The target is a BMC domain-containing protein.

Target sequence: MYQAVGVIELKSIAKGIEATDAALKSAGISLVSAHPACPGKFEMILTGAIADVAAAVEHVKSRFDQKLIDSSVMGRIDEQVVVALFGTNAPKKEGSLGIIETFSAASVIKAADIAVKTAKVSIYELRVSRGMGGKGVVLLTGDVGDVTAAVEAGAQYAKDQGLFGQSAVIPAPHAELWEQI

Starting binder sequence: STEEEDEKLFMKYYKNFGELNFEQAIEFVKLSGKKFGTNLDFFDFSYEEDVKQLVQAYKNLEEKKQ

Structure prediction before any mutation:
């Protein structure tokens, strides 16, 4: 149903890998992703119960503070968002396409959560920070009215946080576009 | 609020952990986020059960530091 999500950034790959292991051993959480991020950063994304995610984040902070860039905790994230973060969603290449781009992993995850809670849309792809200089993007599908409403809500949230990049709604994407995204 | 005022209020709530109403629990969690350096800007404080989980987590963290 709903899960918490923790996002941790570190300025050392070696310590990032060590911190990921420590986090997983500290609480009953699941690892969504853990990878080097550009430039010279390491990013891990955790999920689980709010208390467990918070405890894991603080455990990493207490042991790896010298290398910690940022840590955030989000609660009550929709399961569709978590599935998309794992990359295990099965999107359909049909309907209207909505796009929200933001300047952080945490903000795009929350924008996606708001989007799917606002209207009847599916996440086509949720991409956080890999090779994008800290940016995130979520692609949404559904009927044009739903996609428009979802993009407006998610984009407005990102704007209110000062982290909005761009957005777009494409009512009837060309078939060749679907093949390439 | 100053850092000194924030710490005083944090300790007041920490020492009265079991008596916090919903608004006080939110304040405690926000003070805890500042104290421990956790970004809670994206956390939805509308749900008392969610806030209570953070209260317990941050109380436990402070206990370990004692």
């Amino acid at each position: 149903m709903y899960q918490a999500v923790g996002v941790i950034e570190l300025k050392s790959i070696a310590k990032g890998i060590e911190a990921t292991d420590a986090a997983l051993k500290s609480a009953g959480i699941s690892l969504v992703s853990a990878h080097p991020a550009c430039p010279g950063k390491f990013e891990m994304i955790l999920t689980g119960a709010i208390a467990d995610v918070a405890a894991a984040v603080e455990h990493v902070k207490s042991r790896f503070d010298q290398k910690l860039i940022d840590s955030s905790v989000m609660g009550r994230i929709d399961e569709q968002v978590v599935v998309a973060l794992f990359g295990t969603n099965a999107p359909k290449k049909e309907g209207s396409l909505g796009i929200i781009e933001t300047f952080s992993a945490a903000s795009v995850i929350k924008a996606a959560d708001i989007a799917v809670k606002t209207a009847k849309v599916s996440i086509y792809e949720l991409r956080v920070s890999r090779g994008m200089g800290g940016k995130g993007v979520v692609l949404l599908t559904g009927d044009v009215g739903d996609v428009t409403a979802a993009v407006e809500a998610g984009a407005q949230y990102a704007k209110d946080q000062g982290l909005f990049g761009q957005s777009a709604v494409i009512p009837a994407p060309h078939a060749e576009l679907w093949e390439q995204i | 609020s100053t850092e000194e005022e924030d710490e005083k209020l944090f300790m007041k709530y920490y020492k009265n952990f079991g008596e916090l109403n919903f608004e006080q629990a939110i304040e405690f969690v926000k003070l805890s986020g500042k104290k421990f350096g956790t970004n809670l800007d994206f956390f939805d404080f509308s749900y008392e059960e969610d806030v209570k989980q953070l209260v317990q987590a941050y109380k436990n963290l402070e206990e370990k530091k004692q």

All structures and binding effects described here are computed predictions, and none has been measured.

Problem: Round 1 mutates Asp50 to Ile in the binder's third helix. The working design, meaning the best so far, is the starting sequence, which has no reliable pose to show what Asp50 touches. Is the effect on predicted affinity positive, negative, or null?

Solution: Negative, so Asp50 stays. The variant cannot be placed reliably either, and no contact explains the cost of trading a carboxylate for a hydrocarbon.

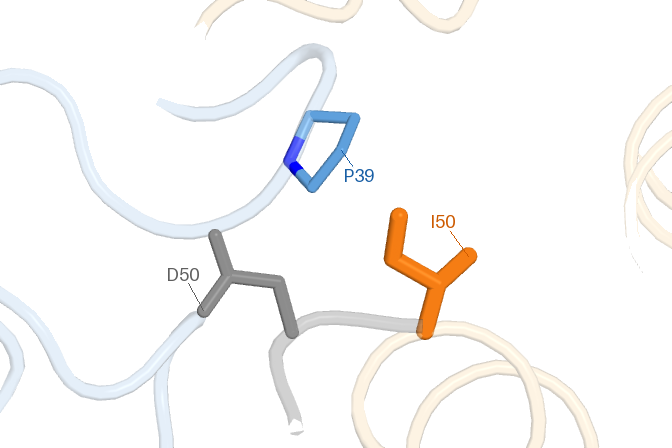
Asp50 to Ile near target Pro39, with the old binder laid onto the new pose, the old side chain gray, the new one orange and the target blue. Here and below, any dashes link polar atoms that lie close in one sampled model; the discussion ignores those that don't recur across predictions.

Problem: Round 2 reverses the charge at the same binder position, whose partners are unknown. Does Asp50 to Lys reduce predicted binding?

Solution: Yes, it reduces it, and the pose remains uncertain. Since both a nonpolar and a positive replacement do worse, the negative charge may be useful here.

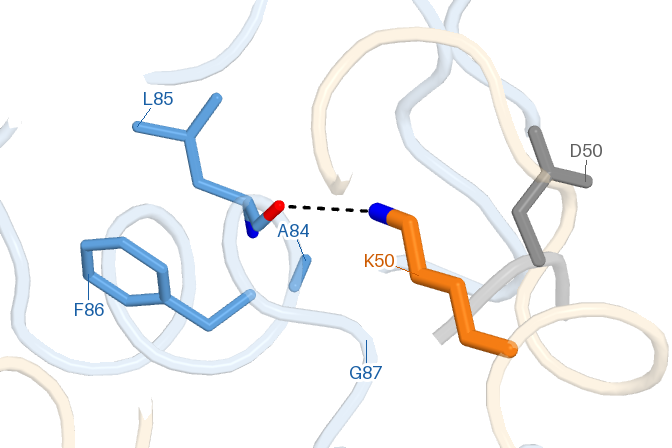
Asp50 to Lys, with the old binder laid onto the new pose beside target Ala84, Leu85, Phe86 and Gly87.

Problem: Round 3 enlarges an aromatic residue in a binder loop, with no trustworthy contacts to go on. Does Phe43 to Trp weaken modelled binding?

Solution: Yes, it does. No dependable pose emerges, so a poor fit for the larger indole ring is only a guess.

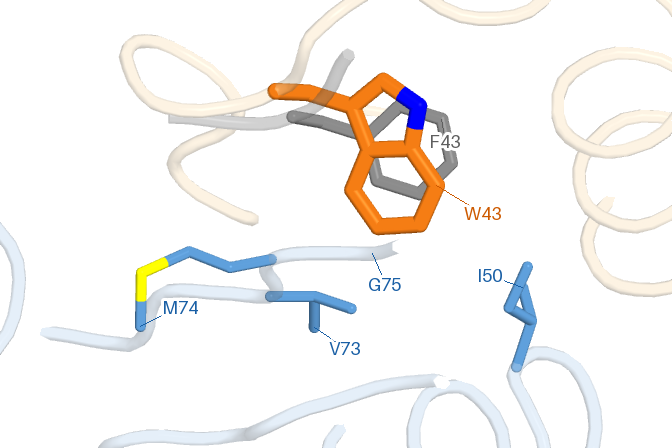
Phe43 to Trp, with target Ile50, Val73, Met74 and Gly75.

Problem: Round 4 makes the same unplaced loop residue polar. Would you expect Phe43 to Gln to loosen the binder's hold?

Solution: Yes, the predicted hold loosens, again without a clear pose. Together with the tryptophan result, this suggests that phenylalanine's size and nonpolar character both matter.

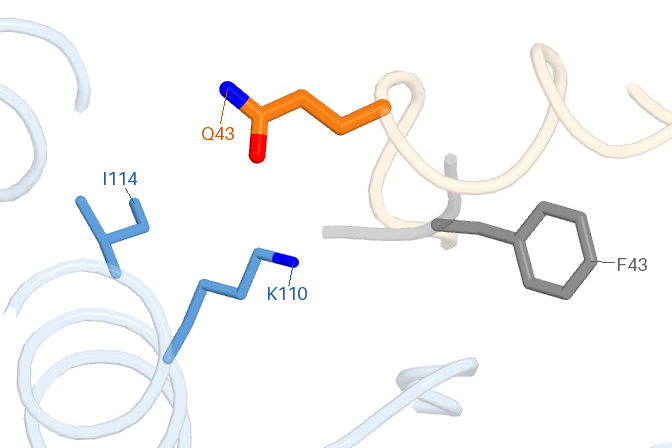
Phe43 to Gln, with the old binder overlaid on the new pose near target Lys110 and Ile114.

Problem: Round 5 mutates the neighboring binder residue, Phe42, to Asp. The ring's contacts are undetermined. Is the variant predicted to bind more strongly or more weakly than the working design?

Solution: More weakly. Its placement is unreliable, but a small charged group offers far less nonpolar surface to bury, which may account for the loss.

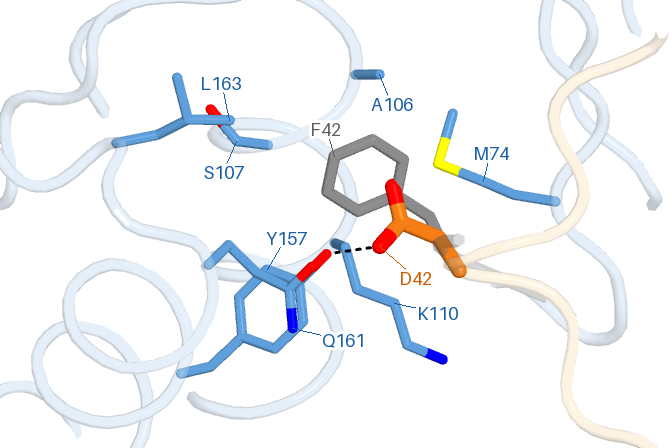
Phe42 to Asp, with target Met74, Ala106, Ser107, Lys110, Tyr157, Gln161 and Leu163.

Problem: Round 6 removes the ring from binder Tyr47, a loop residue with no established partner. Assess whether Tyr47 to Ser damages predicted binding.

Solution: It does; computed binding suffers, and the pose stays unresolved. Serine also carries a hydroxyl, so the ring may be the useful part of tyrosine.

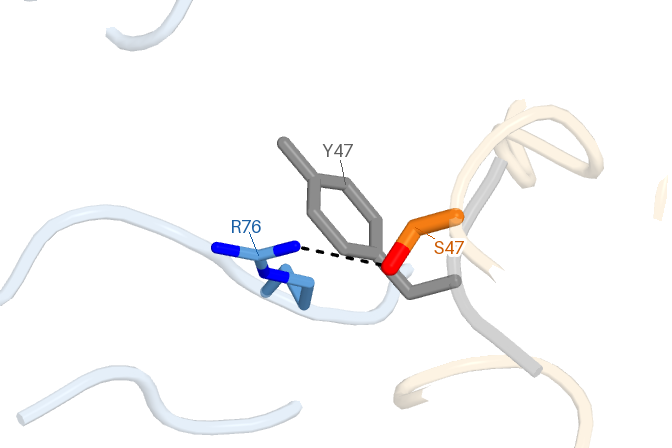
Tyr47 to Ser, with target Arg76.

Problem: Round 7 mutates Leu54 to Phe in the binder's third helix, where the leucine's target contacts are unknown. Is the effect on computed affinity positive, negative, or null?

Solution: Negative. A rigid ring might crowd a space that suits leucine, though there is no credible pose to check this against.

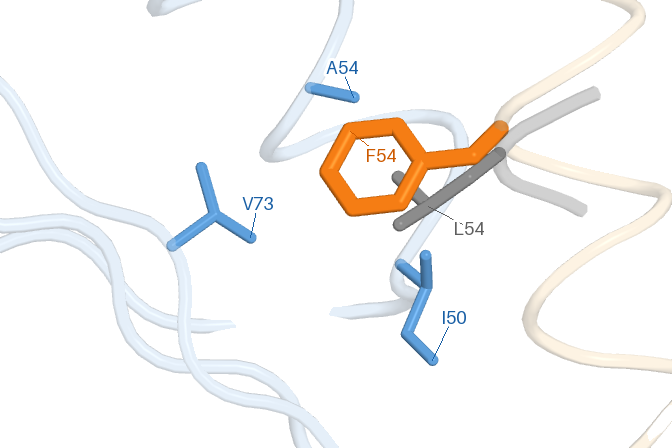
Leu54 to Phe, with target Ile50, Ala54 and Val73.

Problem: Round 8 swaps a binder loop residue, also without assigned contacts, for its isomer. Does Leu40 to Ile reduce predicted binding?

Solution: Yes, it reduces it. The complex is still uncertain and offers no explanation, although branching closer to the backbone can alter a loop's preferred shape.

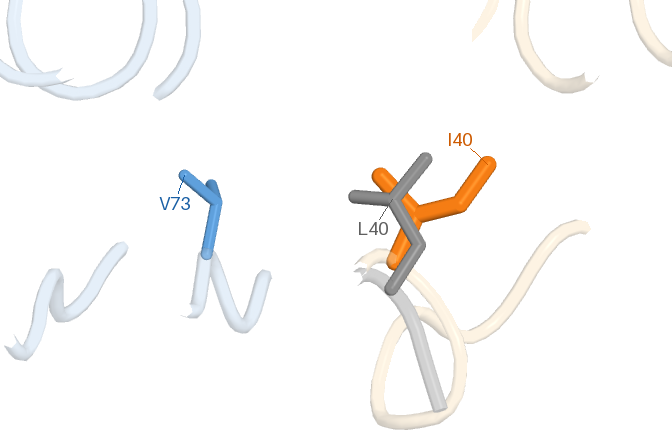
Leu40 to Ile, with target Val73.

Problem: Round 9 replaces a small amide in the binder loop, whose partners cannot be identified. Does Asn39 to Tyr weaken modelled binding?

Solution: Yes, it does, and the binder still has no settled position. Asparagine adopts backbone shapes that most residues disfavor, which could matter in this loop.

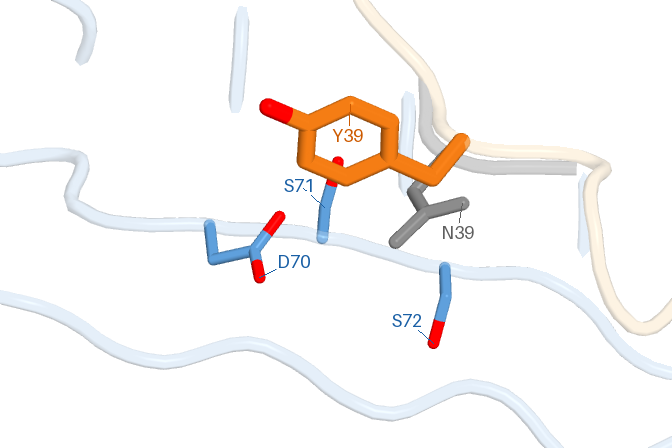
Asn39 to Tyr, with target Asp70, Ser71 and Ser72.

Problem: Round 10 mutates Thr38 to Tyr in the binder loop. What the threonine touches is unclear. Would you expect this to loosen the binder's hold?

Solution: Yes, the predicted hold loosens, leaving the starting sequence as the working design. Tyrosine may be too bulky, but the pose is too doubtful to say.

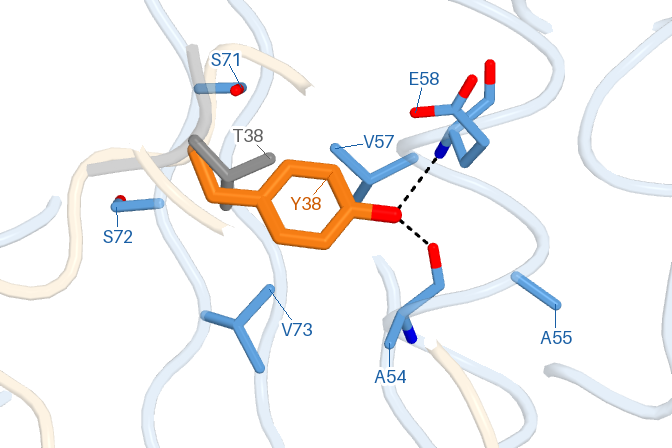
Thr38 to Tyr, with target Ala54, Ala55, Val57, Glu58, Ser71, Ser72 and Val73.

Problem: Round 11 mutates Leu61 to Ile in the binder's third helix. The leucine has no dependable contacts. Is the variant a stronger or weaker predicted binder than the working design?

Solution: Stronger by a wide margin, and it becomes the working design. The complex is now modelled with confidence, with binder Ile61 resting against Glu58 in a target helix. Isoleucine's shape may help the helices fit together, though this contact alone hardly explains so large a gain.

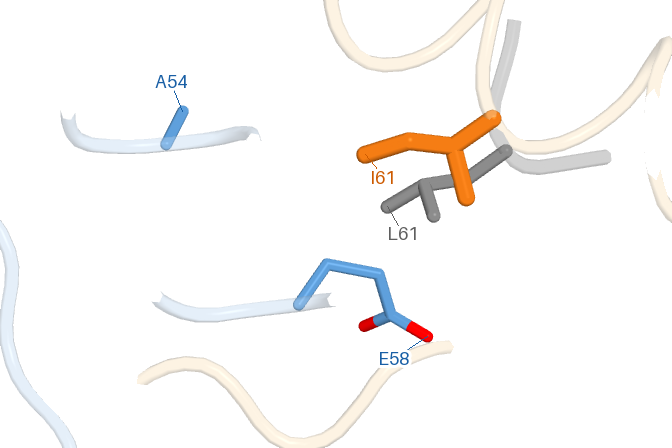
Leu61 to Ile, with target Ala54 and Glu58.

Problem: Round 12 changes binder Asp44, a loop residue that only grazes target Lys110. Assess whether Asp44 to Leu damages predicted binding.

Solution: It does; modelled binding suffers severely, and the reliable pose is lost. Such a light contact does not explain the size of the drop. Aspartate may support the loop's shape or attract the lysine from a distance, and it is retained.

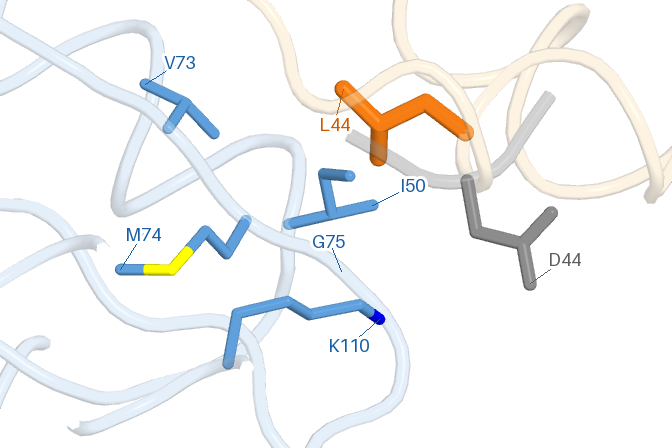
Asp44 to Leu, with target Ile50, Val73, Met74, Gly75 and Lys110.

Problem: Round 13 returns to binder Phe43, which now nestles against target Ile50, Val73, Met74 and Gly75. Is the effect of Phe43 to Arg on predicted affinity positive, negative, or null?

Solution: Strongly negative, and the variant cannot be placed with confidence. This nonpolar patch probably cannot compensate a charge for losing its surrounding water. Given the tryptophan and glutamine results too, it seems to favor a nonpolar ring of phenylalanine's size.

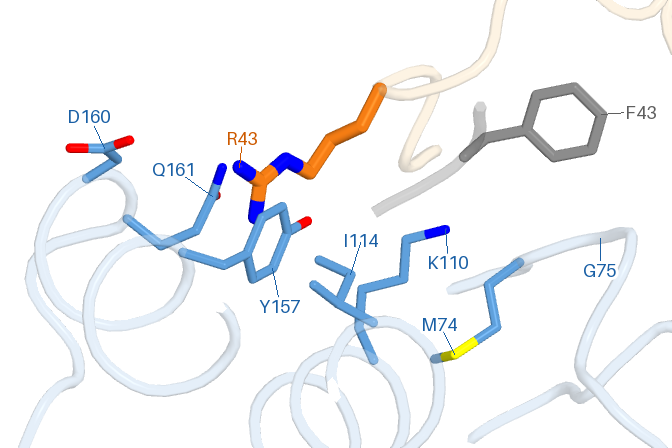
Phe43 to Arg, with the variant laid onto the earlier design's pose near target Met74, Gly75, Lys110, Ile114, Tyr157, Asp160 and Gln161.

Problem: Round 14 adds a hydroxyl to binder Phe42, which sits among target Met74, Ala106, Ser107, Tyr157, Gln161 and Leu163. Does Phe42 to Tyr reduce computed binding?

Solution: Yes, it reduces it, so Phe42 stays. The tyrosine reaches target Lys110 but loses Gln161 and Leu163, and binder Phe43 slips off target Val73. The hydroxyl probably shifts the ring and disturbs its neighbor. As with aspartate, added polarity appears unwelcome here.

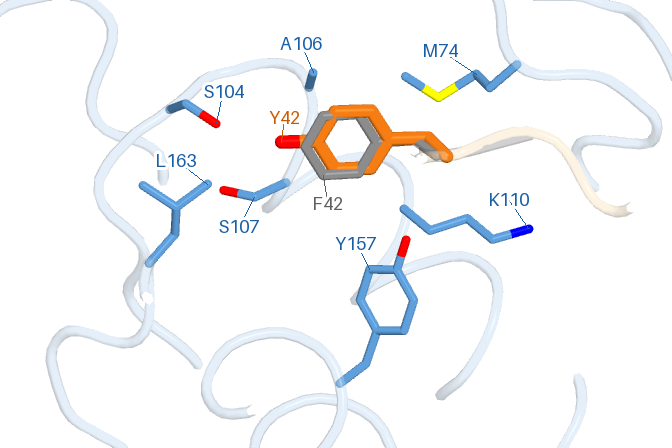
Phe42 to Tyr, with target Met74, Ser104, Ala106, Ser107, Lys110, Tyr157 and Leu163.

Problem: Round 15 removes a hydroxyl from binder Tyr47, which lies against Arg76 in a target loop. Does Tyr47 to Phe weaken predicted binding?

Solution: No, it strengthens it, and Phe47 joins Ile61 in the working design. The ring still lies against Arg76, while binder Asn39 gains a hydrogen bond to target Asp70. The ring seems to be what counts, consistent with the serine result. The new bond may contribute, though how it arises is unclear.

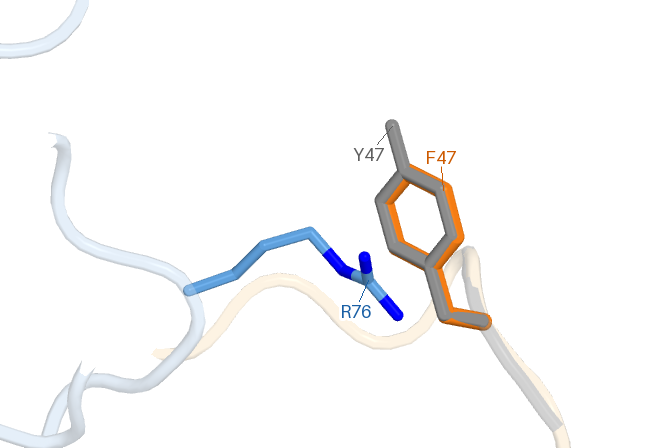
Tyr47 to Phe, with target Arg76.

Problem: Round 16 changes Gln53, which leans on target Ile50 from the binder's third helix. Would you expect Gln53 to Val to loosen the binder's hold?

Solution: Yes, the predicted hold loosens greatly, and the mutation is dropped. Valine still touches target Ile50 and adds Ala51, so the contacts do not explain the loss. Its branching next to the backbone is less favorable in helices and may unsettle this stretch.

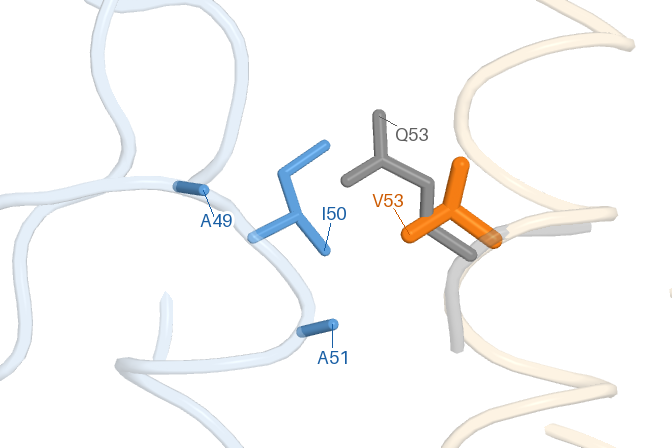
Gln53 to Val, with target Ala49, Ile50 and Ala51.

Problem: Round 17 mutates binder Gln53 to Glu, putting a charge on the side chain that meets target Ile50. Is this variant a stronger or weaker predicted binder than the working design?

Solution: Neither; it is about on par, and Gln53 stays. Glutamate keeps the Ile50 contact. It shares glutamine's length and suitability for helices, which valine lacks, so these traits probably matter more than charge.

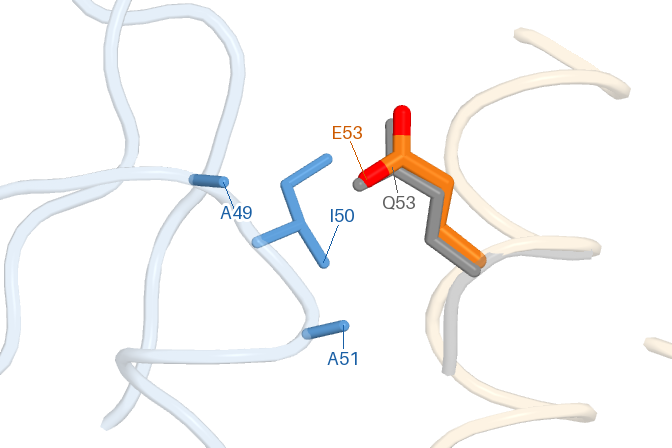
Gln53 to Glu, with target Ala49, Ile50 and Ala51.

Problem: Round 18 repeats Thr38 to Tyr, now in a working design where this binder loop residue touches Val73 on a target strand. Assess whether the mutation damages predicted binding.

Solution: It does; computed binding suffers heavily, and Thr38 stays. Tyrosine leaves Val73 for Glu58 and Lys61 on the target helix. Binder Gly37 loses its backbone hydrogen bond to target Ser71. Binder Asn39 trades packing against target Ser72 for a hydrogen bond to it, and loses its backbone pairing with Val73. The large ring probably pries the loop away from the strand, which could also explain its earlier poor showing.

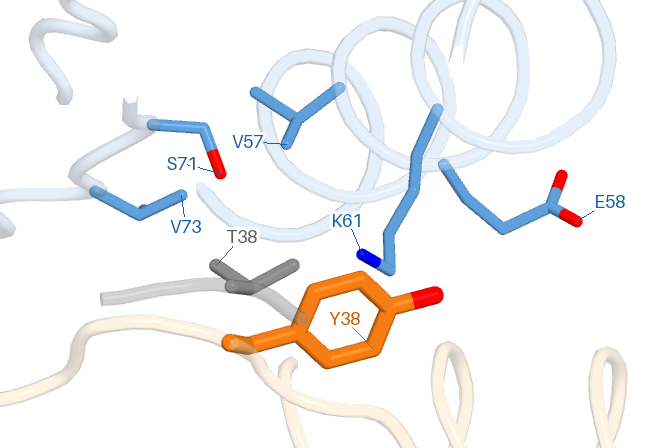
Thr38 to Tyr, with target Val57, Glu58, Lys61, Ser71 and Val73.

The best design of the series carries Leu61 to Ile and Tyr47 to Phe, and ranks far above the start in predicted binding.

Final binder sequence: STEEEDEKLFMKYYKNFGELNFEQAIEFVKLSGKKFGTNLDFFDFSFEEDVKQLVQAYKNIEEKKQ

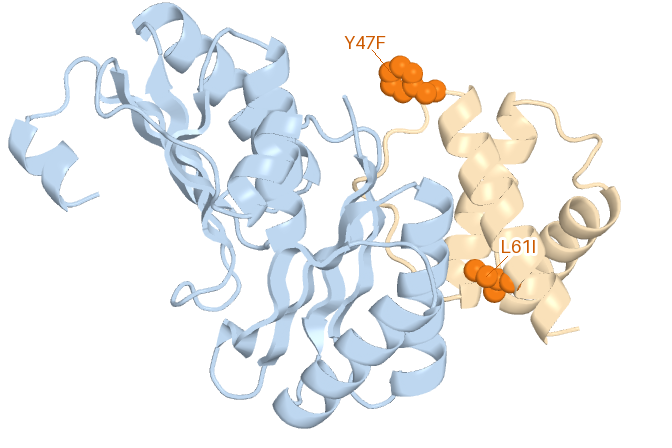
The whole final complex, with the target pale blue, the binder pale orange and the side chains that differ from the start as orange spheres.

Against this target, the predictions favor a binder loop that runs along the strand from Asp70 to Met74. Binder Gly37 and Asn39 use their backbones to hydrogen bond with target Ser71, and Asn39 also bonds with Val73 and Asp70. Compact residues at 38 and 39 fare better than tyrosine. Phenylalanine is preferred at binder 42, among target Met74, Tyr157 and Leu163, at 43, against target Ile50 and Val73, and at 47, against target Arg76.

In the binder's third helix, the predictions favor isoleucine over leucine at 61, beside target Glu58, which also touches binder Phe36 and forms a salt bridge with binder Lys65. Binder Glu49 and Asp50 form salt bridges with target Arg76, which may explain the preference for an acid at 50. Binder Asp50, Gln53 and Leu54 gather around target Ile50, with glutamine or glutamate serving at 53, and binder Ala57 meets target Ala51. Binder positions 36, 37, 49, 57 and 65 are never varied, so their roles rest on the modelled structure alone.

The predictions disfavor polar or larger replacements for binder Phe42 and Phe43, loss of the ring at 47, and loss of the acids at 44 and 50. They also argue against isoleucine at 40, valine at 53, phenylalanine at 54, and bulky rings where the loop meets the target's strand.